Scientist: The target is a Burkholderia antitoxin Xre/MbcA/ParS-like toxin-binding domain-containing protein: MVERVPEVVWNKLVNLVQKMVNESGEPEGFDAKKWLCTWLHEEVPSLGWRKPVTYLDTADGEELVARTLLSMQTGAYR

The starting nanobody is: EVQLVESGGGLVQPGGSLRLSCAASGFTLRLYDNAWYRQAPGKGRELVAGIETDDVTTYADSVKGRFTISRDNAKNTLYLQMNSLRPEDTAVYYCAAREPNYIGDTSRTSYWGQGTLVTVSS

Predicted complex (target, then binder):
């Protein structure tokens, strides 16, 4: 869990990531919480090369992060 | 061997221009998201400009309208055209290339150059 992210937001994003991997990827052995924690602190080009965690202090930023995740593809499509 | 090599830095007067180059070898630059970062003395590293695999560009507010990022696929080279240079643009400039992010990837390759110094001073 990321220290500065409200628990309800964290849970929503974890569930979203898990759902996408379940539907399109290789869910066996996947750790959605660990993956998301790492991703939230990496600079993401489609977010203006900023860290997603910096958007999670507003409702609009939370929606932007969720939409960014929804736009991403799983590694299965490469 | 994978390398990113920056060049084109130097000393320039305020209002001047420089063009930085970043030659990539050992991989195809266009398959990665590319960026220029800079680090001024006593400061953290900051994004200057980025270009995604689909050619969408991003600029830091402090350089918008003055700097242009571009990529020459035939030369496997990333560029940063810097115009109207100011003393606050003084920094070591770094080229970076990063694999596009996919949901569920446990690792992604990122490459960084060694940096090229730009000094803007009268």

Where do they meet?

Colleague: The binder's CDR3 lies against target M20, W35, L69, M72 through G75, and R78. Its CDR1, CDR2 and framework gather around target P45, G48 and W49, with polar links to nearby E42 and E43. Numbering is sequential along each chain, not an antibody scheme. All structures and binding effects here are computed, not measured.

Scientist: Does I103V+S107D improve or worsen binding?

Colleague: It worsens predicted binding greatly. In CDR3, I103 sits among target M20, W35, L69 and M72, while S107 has no lasting contact. The variant cannot be placed reliably, so the shorter side chain and added charge cannot be judged separately.

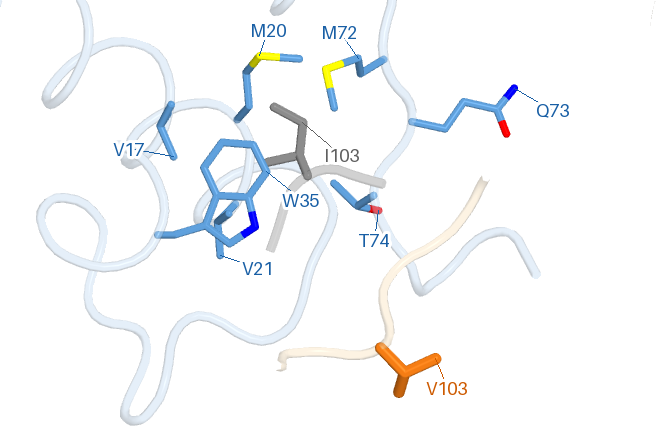
I103V overlaid on the earlier pose near target M20, W35 and M72, with the old side chain gray, the new orange and target residues blue. Here and below, any dashes link polar atoms that lie close in one sampled model; the discussion ignores those that don't recur across predictions.

Scientist: I'm curious whether D33Y+Y102K+I103Y holds the target more firmly than the current lead.

Colleague: No, far less firmly, by prediction. Binder D33 originally meets target P45 and W49, and Y102 hydrogen-bonds to target R78. No dependable pose emerges, but lysine might repel R78, and either new tyrosine could crowd its site.

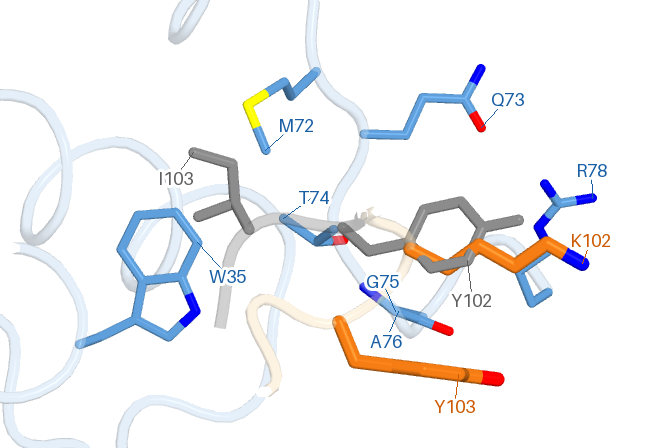
I103Y and Y102K overlaid on the earlier pose near target W35, M72 and R78.

Scientist: Your verdict on D33F: tighter, looser or the same?

Colleague: Much looser in the prediction, with no settled arrangement. This CDR1 mutation stands alone, suggesting that the space beside target P45 and W49 suits a small polar group better than a ring.

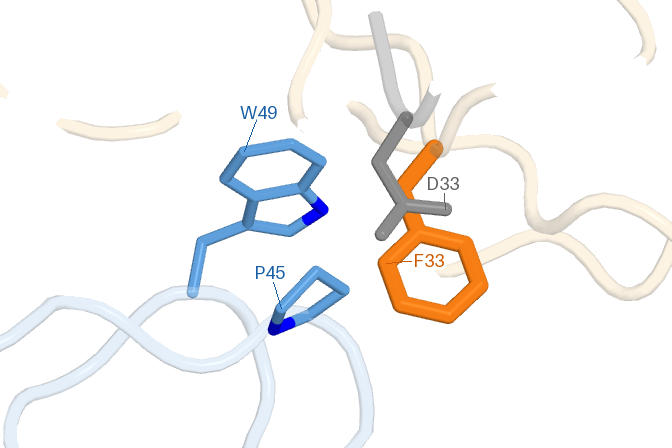
D33F beside target P45 and W49.

Scientist: Does P100A+D105G help or hurt?

Colleague: It hurts predicted binding. Binder P100 has no stable contact, and D105 bonds to target W35 through its backbone. The new pose is uncertain; removing proline and adding glycine may make CDR3 too flexible.

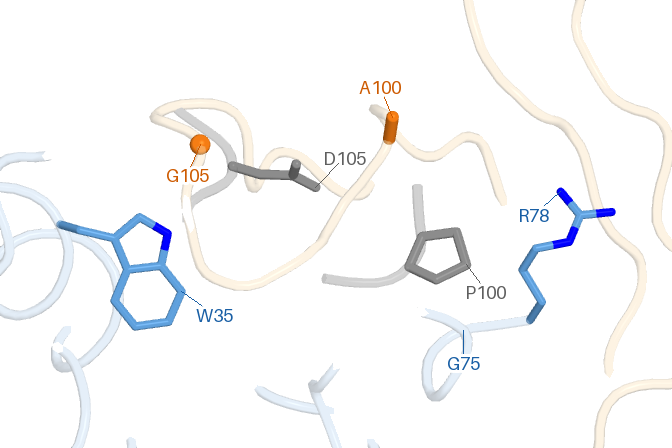
D105G and P100A with target W35, G75 and R78.

Scientist: Is the target held more firmly with I103V+T109K?

Colleague: Yes, more firmly as modelled, making this the current lead. V103 keeps target M20, W35, L69 and M72 and adds V17, while giving up T74 and a backbone hydrogen bond to Q73. Valine may fit this hydrophobic patch better, though K109 could contribute without a steady contact. The earlier loss with valine now points toward S107D.

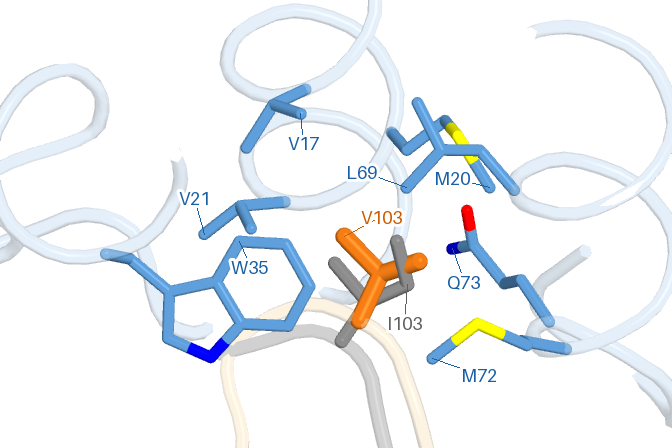
I103V among target V17, M20, W35 and M72.

Scientist: Tighter, looser or the same with N34P+E52R+R98K?

Colleague: Looser, by prediction, and without a trustworthy pose. In the current lead, N34 grazes target W49, E52 rests on P45, and R98 bonds to E43's backbone. Proline could distort CDR1, arginine reverses a charge, and lysine shortens the reach; any might matter.

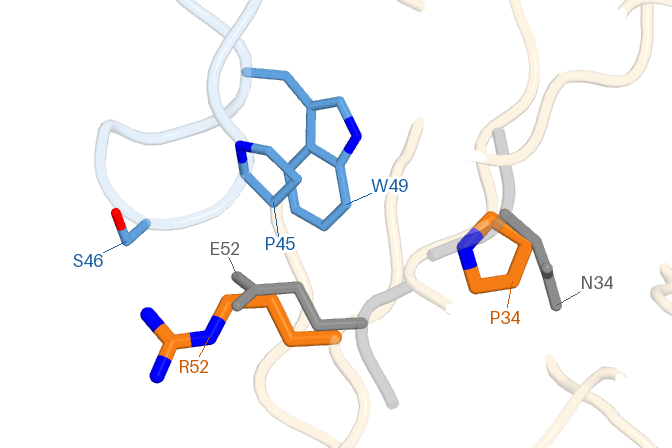
E52R and N34P near target P45, S46 and W49.

Scientist: Can you tell me whether G104D improves or worsens binding?

Colleague: It worsens computed binding sharply, leaving no reliable placement. This CDR3 glycine brushes target V21, F30 and W35, so aspartate probably forces bulk and charge into a tight, oily space.

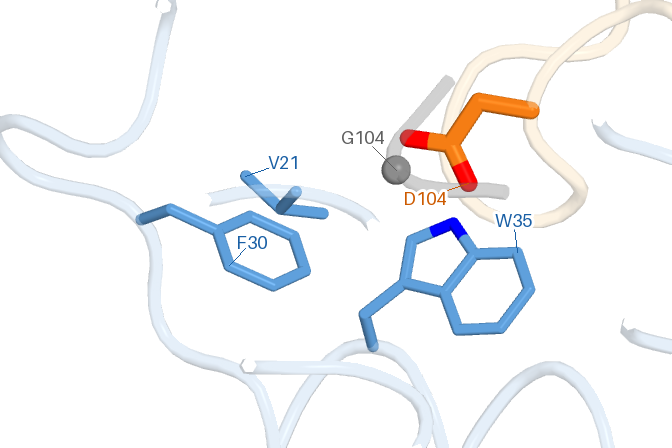
G104D overlaid on the earlier pose near target V21, F30 and W35.

Scientist: Does N34M give a firmer hold than the current lead?

Colleague: No, the predicted hold is about as firm, so N34 stays. Both side chains only skim target W49, so the extra hydrophobic surface apparently goes unused.

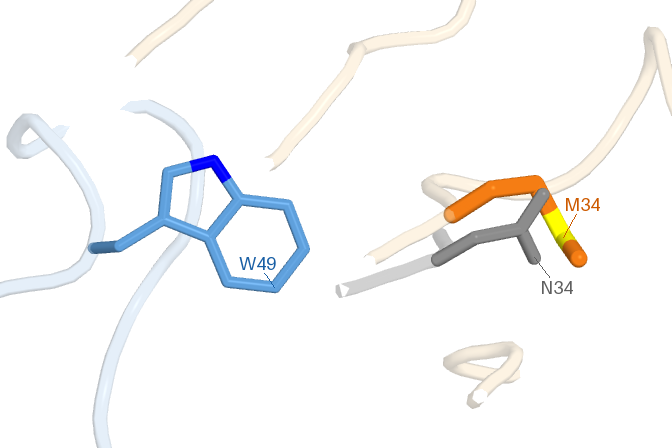
N34M near target W49.

Scientist: What's the verdict on G50H?

Colleague: Far looser, as modelled. This CDR2 glycine lies just beside target W49. The variant has no convincing pose, but having no side chain here plausibly leaves room for the tryptophan, which histidine would take away.

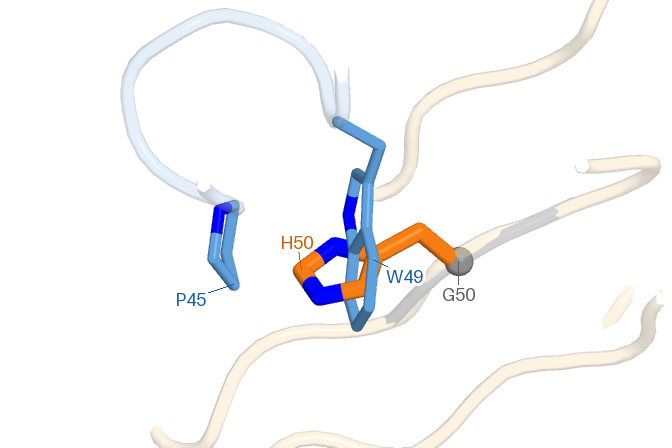
G50H overlaid on the earlier pose near target P45 and W49.

Scientist: Is binding better or worse with D33M+N101I?

Colleague: Much worse, by prediction. Binder D33 touches target P45 and W49, and N101 touches M72. Hydrophobic replacements sound suitable for such partners, but without a clear pose, contacts cannot explain the loss.

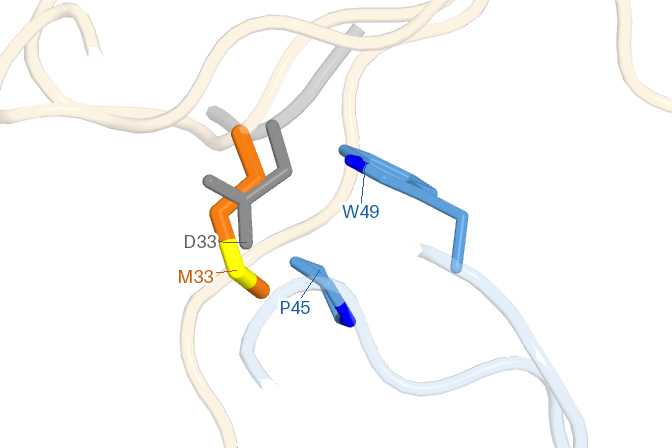
D33M beside target P45 and W49.

Scientist: I wonder whether E52D+T58H+D105N binds more firmly.

Colleague: Yes, it is predicted to, and becomes the current lead. In CDR2, H58 keeps threonine's contact with target W49 and adds a hydrogen bond to G48's backbone, while the shorter D52 draws back from P45. N105 retains the backbone bond to W35. Elsewhere, binder T106 gains target F30, D33 loses W49, and R98 loses its E43 bond. Histidine's ability to both pack and bond may help, but no mutation is isolated.

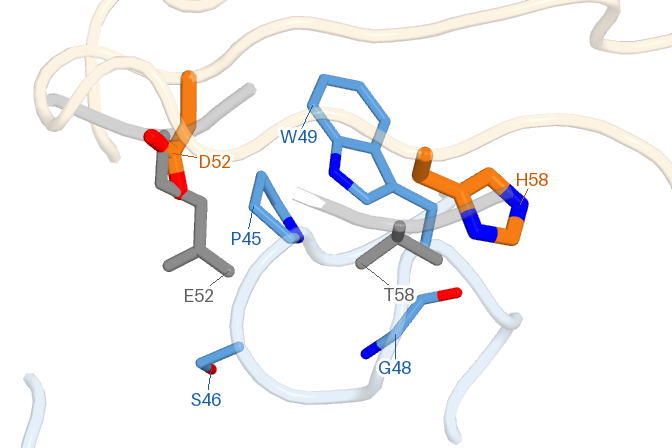
T58H and E52D near target P45, G48 and W49.

Scientist: And V103W+N105F: tighter, looser or the same?

Colleague: Far looser in the prediction, with no credible placement. V103 nestles against target V17, M20, W35 and M72, where tryptophan is probably too large. N105 bonds through its backbone, which phenylalanine would not obviously improve.

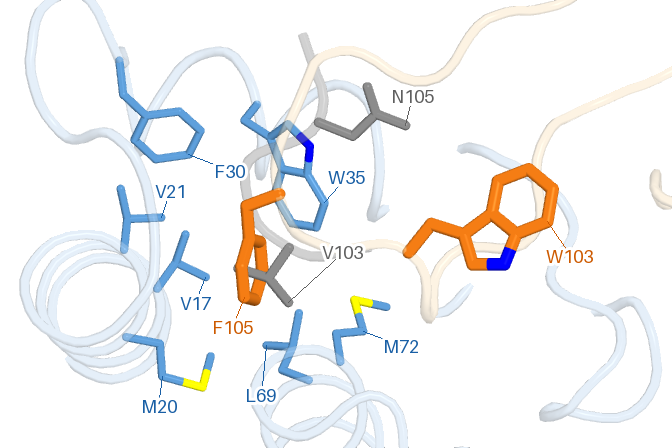
N105F and V103W near target V17, M20, F30 and W35.

Scientist: Does N34T+V103I improve or worsen things?

Colleague: It worsens expected binding. T34 still only grazes target W49. I103 recovers target L69, T74 and the Q73 backbone bond but loses V17, and binder T106 leaves F30. That suggests valine's fit matters more than additional contacts, though T34 may share responsibility.

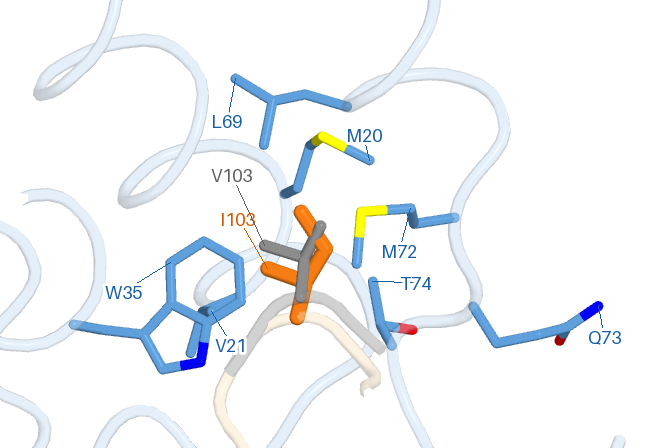
V103I among target M20, W35, L69 and Q73.

Scientist: Would I51L+R108H hold the target more firmly?

Colleague: No, about as firmly by prediction, so neither is kept. Binder position 51 stays at the fringe of target W49. H108 replaces the salt bridge to target E42 with a hydrogen bond, while binder D33 regains W49 and R98 regains E43, perhaps compensating.

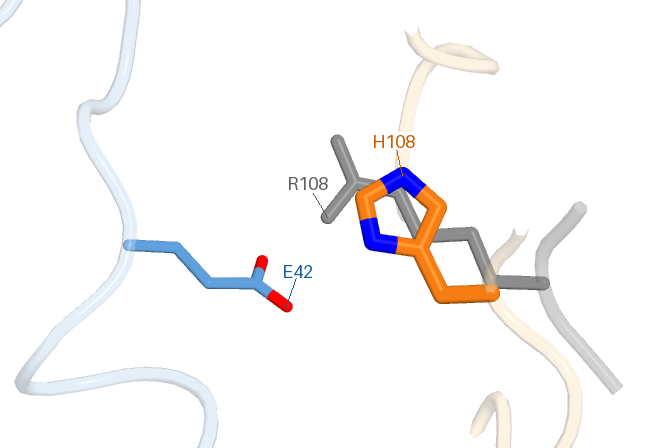
R108H beside target E42.

Scientist: Give me a verdict on D52M.

Colleague: Tighter, as computed, and it becomes the current lead. Aspartate scarcely reaches target P45 and W49, whereas methionine lies against both and S46. Its long, flexible, nonpolar chain probably covers those rings better. Binder H58 also settles against target G48, while T106 loses F30.

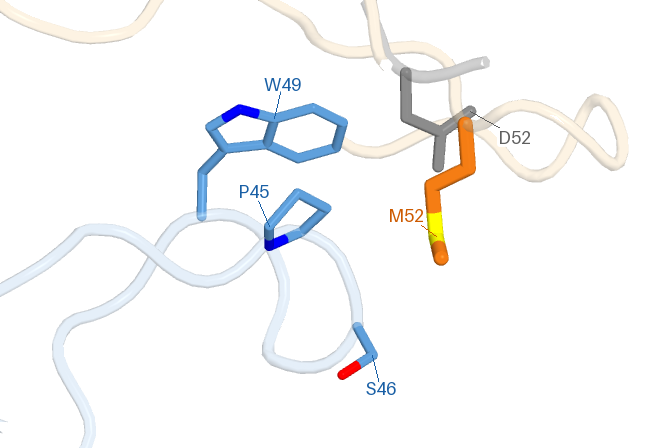
D52M beside target P45, S46 and W49.

Scientist: Does D33M+M52D strengthen or weaken binding?

Colleague: It weakens predicted binding greatly. M33 keeps target P45, but D52 surrenders methionine's packing. Binder A35 loses target W49 and H58 loses its G48 packing, although R98 gains a salt bridge to E43. The drop exceeds the gain from D52M, suggesting that D33M costs something too.

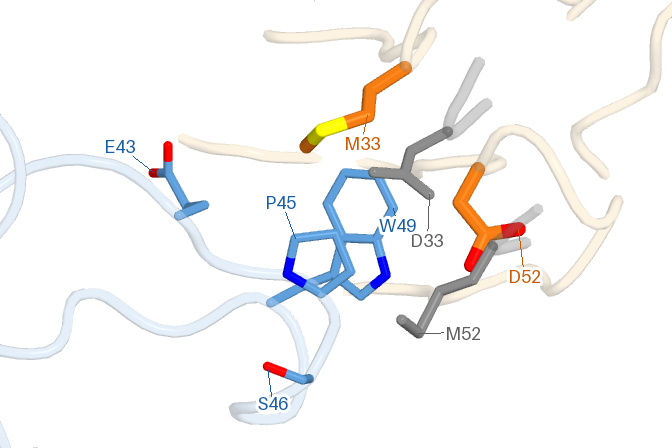
M52D and D33M near target E43, P45 and W49.

Scientist: Which design comes out best overall?

Colleague: The one carrying E52M+T58H+I103V+D105N+T109K, predicted to bind far better than the start, with moderate confidence in its interface: EVQLVESGGGLVQPGGSLRLSCAASGFTLRLYDNAWYRQAPGKGRELVAGIMTDDVTHYADSVKGRFTISRDNAKNTLYLQMNSLRPEDTAVYYCAAREPNYVGNTSRKSYWGQGTLVTVSS

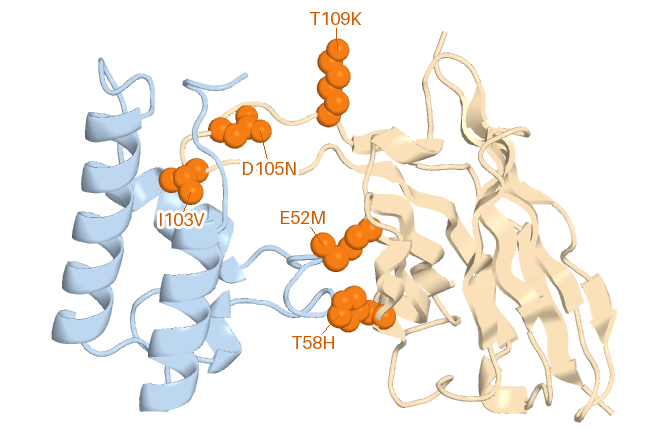
The final complex, with the target pale blue, the binder pale orange and side chains changed from the start as orange spheres.

Scientist: So what does this target want from a binder?

Colleague: The predictions favor a close fit at two patches. Around target P45, G48 and W49, they favor flexible, nonpolar M52 and a ring that can hydrogen-bond at 58, supported by binder D33, A35 and L47. Against target V17, M20, W35 and M72, they favor compact, hydrophobic V103. Beside it, binder N101 meets M72, aromatic Y102 covers Q73 through G75 and R78, and N105's backbone bonds to W35. Binder Y37 and R108 supply polar partners for target E43 and E42.

They also favor keeping glycine at binder positions 50 and 104 and avoiding bulky hydrophobic residues at 33. Aromatics at 103, aspartate at 107 and a more flexible CDR3 look unfavorable too, though that evidence comes only from combined mutations.